# Minibinder design against a molybdopterin synthase sulfur carrier subunit

A phenylalanine, the site's only aromatic residue, marked one edge of the binding surface on the molybdopterin synthase sulfur carrier subunit from unclassified Bacillota. A 71-residue minibinder was modelled against it. All structures and outcomes here came from computation, not laboratory measurement.

Target sequence, possibly a single domain: MVKVKVKVVANICDLVAGGADQEISMPADSTLADLLQKLIADSGEKFRHRIFSEDSQESDVVRKDIRLLINGRDYIFVEGLDSLLEDGDRVSIMPLMGGG

Starting binder: SEKEIEKKIIEMINQFQIIPNLLPRIIAGISNPGSPSEKEREEIINQIDILADLFEALEPLFKEFLKLAFQ

Modelled complex:
Amino acid sequence: MVKVKVKVVANICDLVAGGADQEISMPADSTLADLLQKLIADSGEKFRHRIFSEDSQESDVVRKDIRLLINGRDYIFVEGLDSLLEDGDRVSIMPLMGGG
Amino acid sequence: SEKEIEKKIIEMINQFQIIPNLLPRIIAGISNPGSPSEKEREEIINQIDILADLFEALEPLFKEFLKLAFQ
Repeated sequence: MVKVKVKVVANICDLVAGGADQEISMPADSTLADLLQKLIADSGEKFRHRIFSEDSQESDVVRKDIRLLINGRDYIFVEGLDSLLEDGDRVSIMPLMGGG
Repeated sequence: SEKEIEKKIIEMINQFQIIPNLLPRIIAGISNPGSPSEKEREEIINQIDILADLFEALEPLFKEFLKLAFQ
């Protein structure tokens, strides 16, 4: 098991079960995608729709107004949604503030 | 190589551009405190922690860039 600290900022924190700053235990070899699916299972579809695109194509595409950070690094420069999580990792979910 | 350097510059720019999303809210929170609620205080601290993570990630990016640029 690995322990991941999850931080959620701004209006997203109203959609997440467990609060804006929580620690989640994940199986070894879990990915960022696995963590997001666990958060969706715990929090419901409003959270899913806030994070993932609503396009009719069913790909799991993170909305362009969302930043996902792993230890402060944008996930797109790690391995994207396939990024492996390690014990003590800090995952942050934040919106683009001020629109785009 | 020049392509590796360019990729690292792009990553640094992307990381730097996240700061404008956090910093103004943090500054507003600490500059105009009436008596912030415990929830408001926790939100400010949470955003500062994320900002600290951003700077922590930037340091090795700068070091790697310097290493690539002067090889």

Binder helix 1 ran from target F77 toward M94 and M97, while helix 2 crossed target K7, V9, L69 and R90. Each trial mutated the reference, meaning the best design so far, and was compared with it.

## Trial 1

I to V at position 50, with E to K at position 56, probably impaired binding severely. No reliable pose emerged. On helix 2, I50 had rested against target V9 and S92, and E56 had formed a salt bridge with target R90. Valine offers less bulk and lysine would repel arginine, so either could have been responsible.

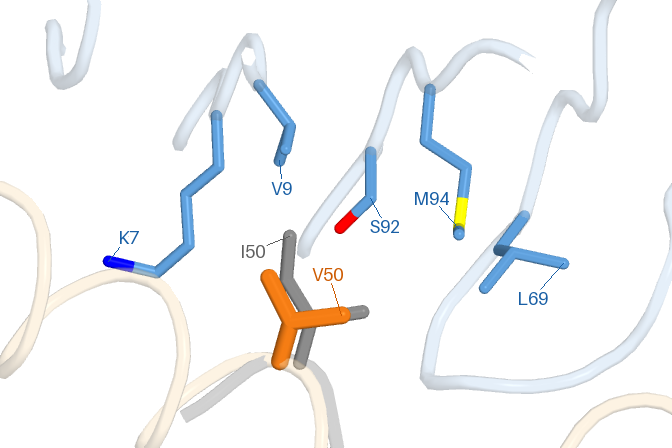
I to V at position 50, overlaid on the reference pose near target V9 and S92, with the old side chain gray, the new one orange and target residues blue. Each close-up shows one of several predicted models, with close polar atoms joined by dashes; the text counts only contacts that most of the models share.

## Trial 2

N to F at position 46, with D to W at position 49, was flagged as probably binding more loosely than the reference. N46 had only grazed the target, whereas F46 lay against target A20 and D21. W49 still touched target K7 but lacked the salt bridge of D49. The added aromatic bulk may not have repaid that loss.

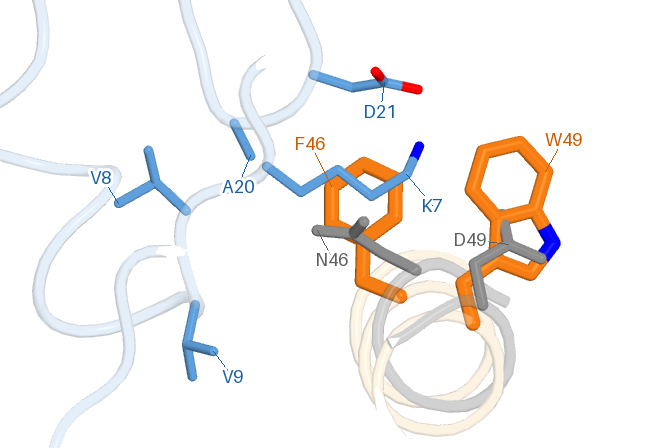
N to F at position 46 and D to W at position 49, near target K7, A20 and D21.

## Trial 3

The predicted consequence of E to D at position 11 was greatly weakened binding. E11, on helix 1, had paired with target R73 and leaned on F77, and the variant had no dependable pose. Aspartate keeps the charge but is one carbon shorter, which suggested that reach mattered.

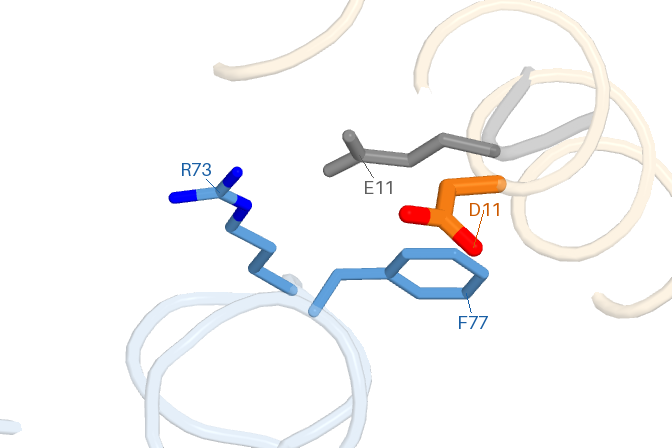
E to D at position 11, overlaid on the reference pose beside target R73 and F77.

## Trial 4

With I to F at position 50, the binder was expected to bind much less tightly. The model could not place it with confidence. A rigid ring probably fitted poorly where isoleucine had nestled against target V9 and S92.

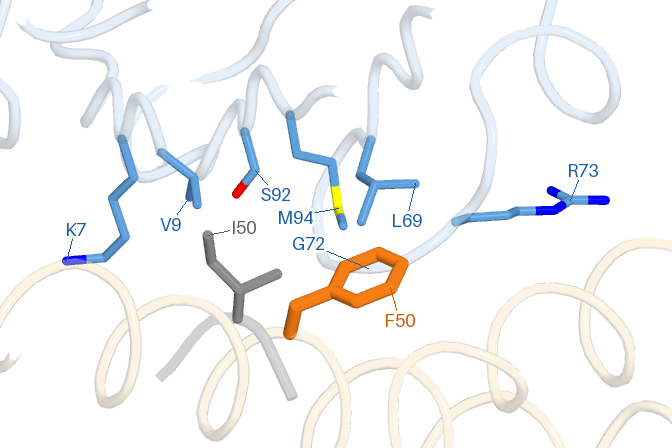
I to F at position 50, overlaid on the reference pose among target V9, L69, S92 and M94.

## Trial 5

E to D at position 11, with Q to E at position 47, probably impaired binding. This time D11 retained the contacts with target R73 and F77, E47 touched target V9 as glutamine had, and binder L61 reached R73. Aspartate could therefore span the gap, though perhaps less comfortably. The contacts did not explain the decline.

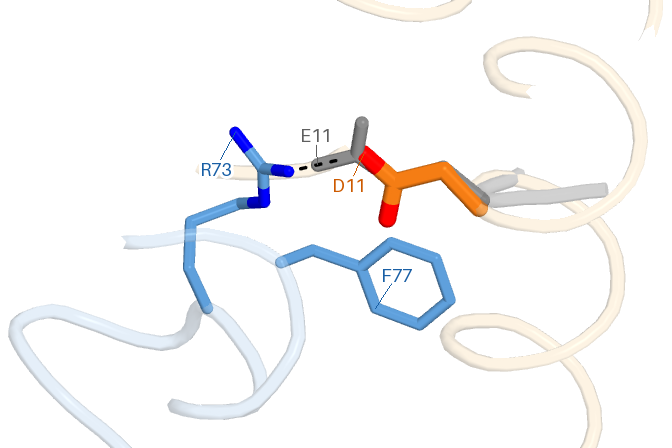
E to D at position 11, beside target R73 and F77.

## Trial 6

D to T at position 53 was flagged as probably looser in binding than the reference. D53, on helix 2, had formed a salt bridge with target R90, and the variant's pose was uncertain. Neutral threonine cannot supply that charge pairing, a likely reason for the setback.

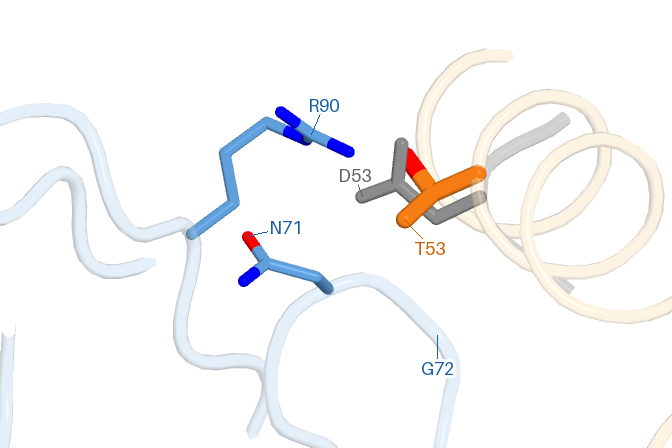
D to T at position 53, overlaid on the reference pose near target N71, G72 and R90.

## Trial 7

N to Q at position 14, with L to R at position 54, had the predicted consequence of sharply weakened binding. No convincing pose remained. N14 had hydrogen-bonded to target D74 and touched F77, while L54 had covered target L69. A longer amide might misalign the bond, and arginine would put charge on a nonpolar patch.

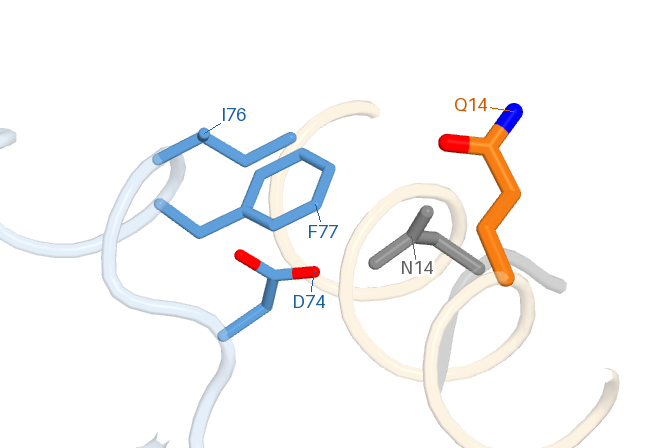
N to Q at position 14, overlaid on the reference pose beside target D74, I76 and F77.

## Trial 8

With E to N at position 43 and D to E at position 49, the binder was expected to bind more tightly. E43 had merely brushed target C13, whereas N43 met target V9 and hydrogen-bonded to the A10 backbone. E49 kept the salt bridge to target K7, despite nearing the like-charged D21, and binder K39 gained contact with C13. The new hydrogen bond plausibly helped, but neither mutation was tested alone. Both entered the reference.

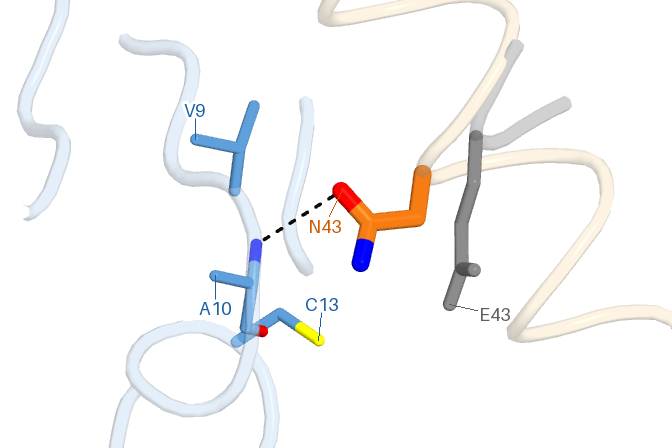
E to N at position 43, near target V9, A10 and C13.

## Trial 9

E to R at position 11, with A to K at position 57, probably damaged binding badly. The model found no trustworthy pose. E11 had paired with target R73, and the small A57 had sat against G72 and R73. Both replacements put long, positive side chains near that arginine, inviting repulsion and crowding.

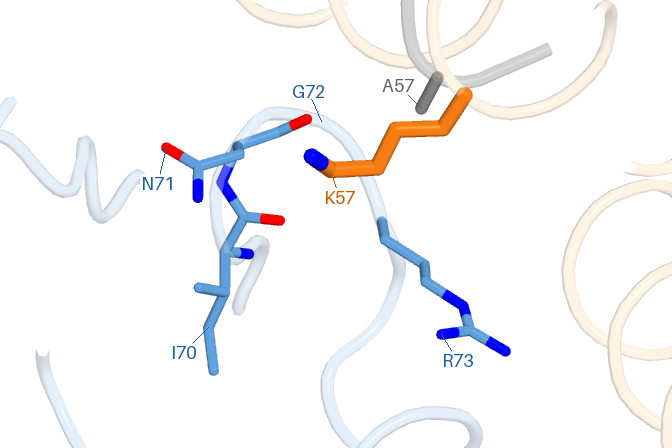
A to K at position 57, overlaid on the reference pose near target N71, G72 and R73.

## Trial 10

E to R at position 11, on its own, was flagged as probably binding far more loosely. The pose was again unreliable, presumably because attraction to target R73 became repulsion. This mutation could account for trial 9, leaving the effect of K57 unknown.

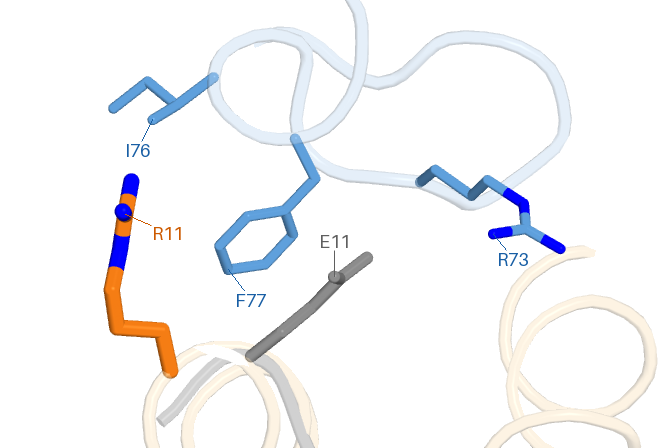
E to R at position 11, near target R73, I76 and F77.

## Trial 11

The computed consequence of I to Q at position 18, with A to Q at position 57, was much weaker binding. No pose was well supported. I18 had lain against target R67 and M94, where a polar amide would replace nonpolar packing less well. Glutamine might also have been too large for the space A57 occupied beside target G72.

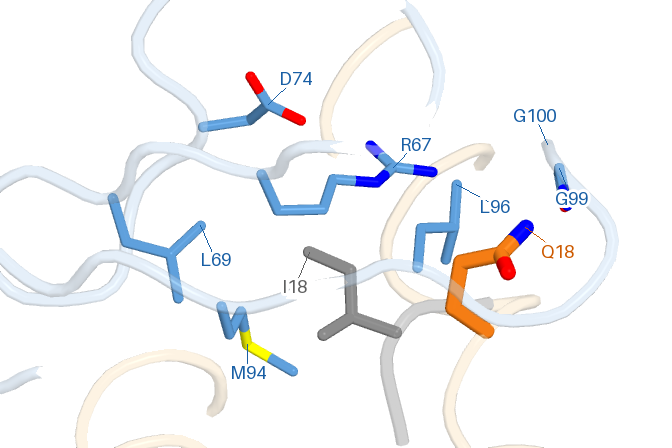
I to Q at position 18, overlaid on the reference pose near target R67, L69, D74 and M94.

## Trial 12

With D to P at position 53 and L to V at position 54, the binder was expected to bind less tightly. P53 touched target N71, G72 and R90 without the salt bridge, and V54 met G72 instead of L69. Binder N46 gained a hydrogen bond to target K7, but helix 1 lost its bonds to target D74 and the M97 backbone. Proline may have distorted helix 2, besides removing the charge.

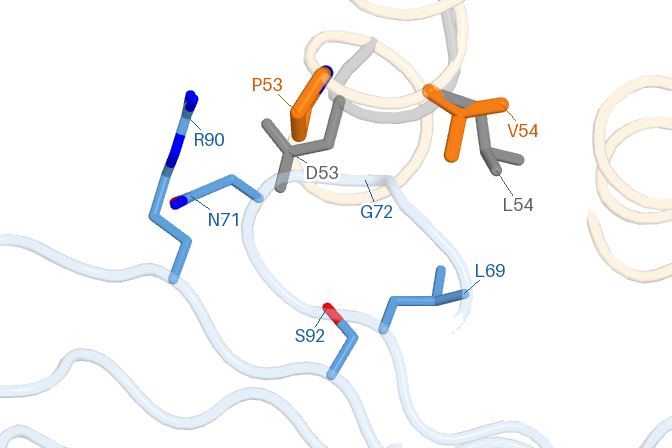
D to P at position 53 and L to V at position 54, near target L69, G72 and R90.

## Trial 13

Q to M at position 15, with N to H at position 43, probably made no difference to binding. Q15 had hydrogen-bonded to the backbone of target G72 and D74, while M15 barely reached G72. H43 traded target V9 and the A10 bond for C13. New packing by binder I10 on target F77 and I50 on K7 may have compensated. The reference stayed unchanged.

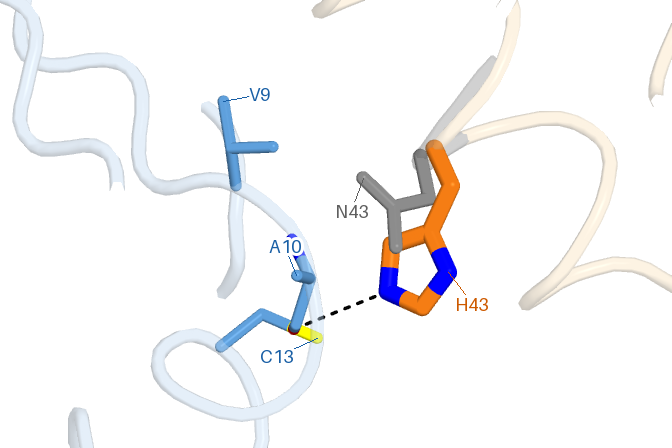
N to H at position 43, near target V9, A10 and C13.

## Trial 14

Q to R at position 15, with N to V at position 43, was flagged as probably binding far more loosely. R15 only skimmed target G72 and R73, and V43 hardly touched C13. The same backbone bonds had vanished harmlessly in trial 13, so positive charge near R73 or poorer packing at position 43 seemed likelier causes.

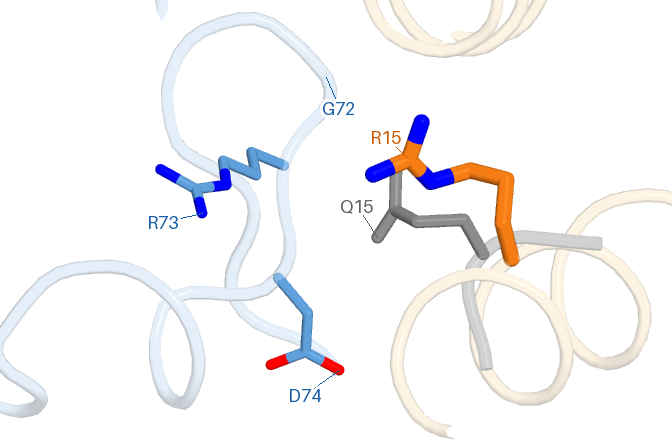
Q to R at position 15, near target G72, R73 and D74.

## Trial 15

The predicted consequence of P to S at position 20 was greatly strengthened binding. Neither residue made steady contact with the target. Binder I10 gained packing on target F77 and I18 on D74, while N14 lost a bond to R67, Q15 its bond to D74, and N43 its contact with V9. Proline lacks the backbone NH that helices use for hydrogen bonding, so serine may have let helix 1 settle better. This variant became the reference.

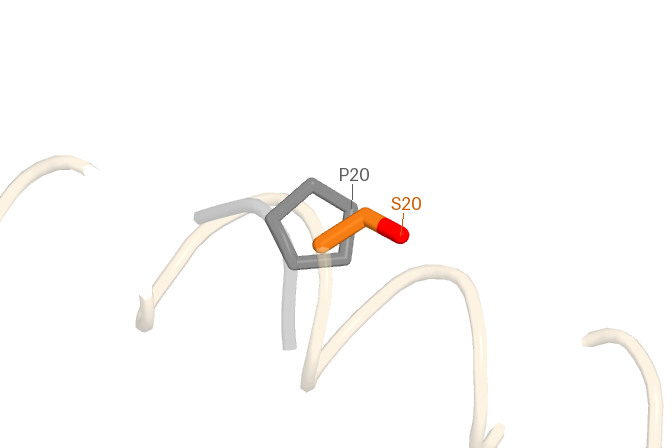
P to S at position 20, with no target residue close enough to be drawn.

## Trial 16

With I to A at position 10 and R to Q at position 25, the binder was expected to bind about as tightly. A10 largely withdrew from target F77. Q25 still touched target M97 but lacked arginine's hydrogen bond to the P95 backbone. Neither lost contact appeared essential, and the reference was retained.

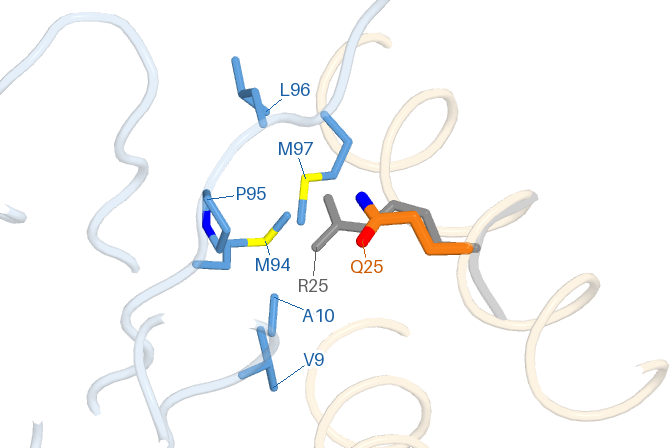
R to Q at position 25, near target P95, L96 and M97.

## Trial 17

Q to M at position 47 probably left binding unchanged. Both side chains rested on target V9, suggesting that extra hydrophobicity added little there. The mutation was not kept.

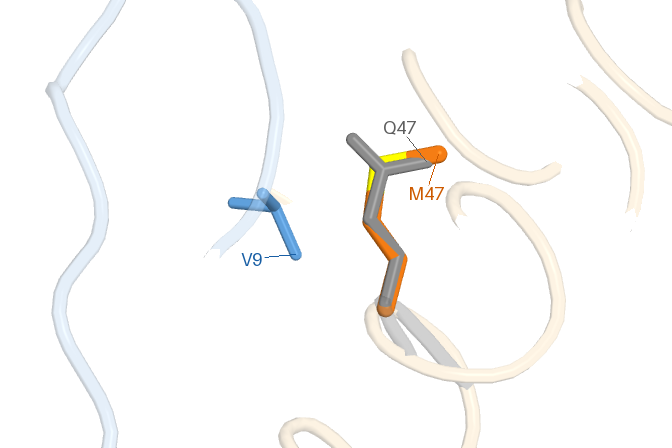
Q to M at position 47, beside target V9.

## The final design and what the target favored

The best design came from trial 15 and carried P to S at position 20, E to N at position 43 and D to E at position 49. Its interface was modelled confidently, and its predicted binding was far better than at the start.

Final binder: SEKEIEKKIIEMINQFQIISNLLPRIIAGISNPGSPSEKERENIINQIEILADLFEALEPLFKEFLKLAFQ

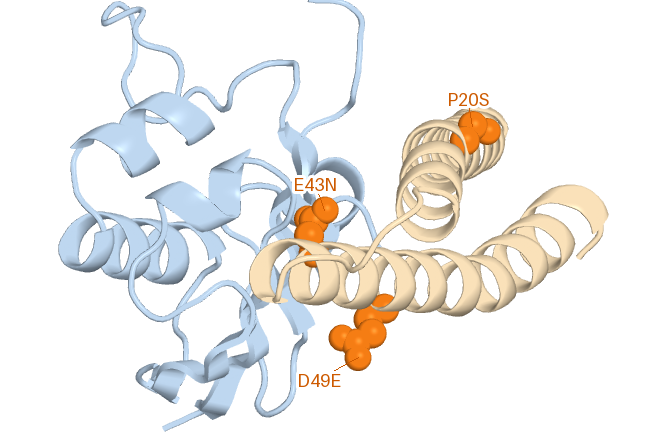
The final complex, with the target pale blue, the binder pale orange and side chains differing from the start as orange spheres.

The predictions favored acidic binder residues facing the target's positive charges: glutamate at position 11 for R73, aspartate at 53 for R90, and, on less direct evidence, acids at 49 for K7 and 56 for R90. Between these, they favored isoleucine at 50 against V9 and S92. Paired mutations also supported keeping nonpolar I18 on M94 and L54 on L69, N14 beside D74, and small A57 against G72. Compact, polar N43 suited the A10 backbone, while positions 10, 25 and 47 tolerated the substitutions tried.

The predictions argued against positive charge near target R73, a shorter acid at position 11, an aromatic ring at 50, and proline at 20, even though that position made no steady contact with the target.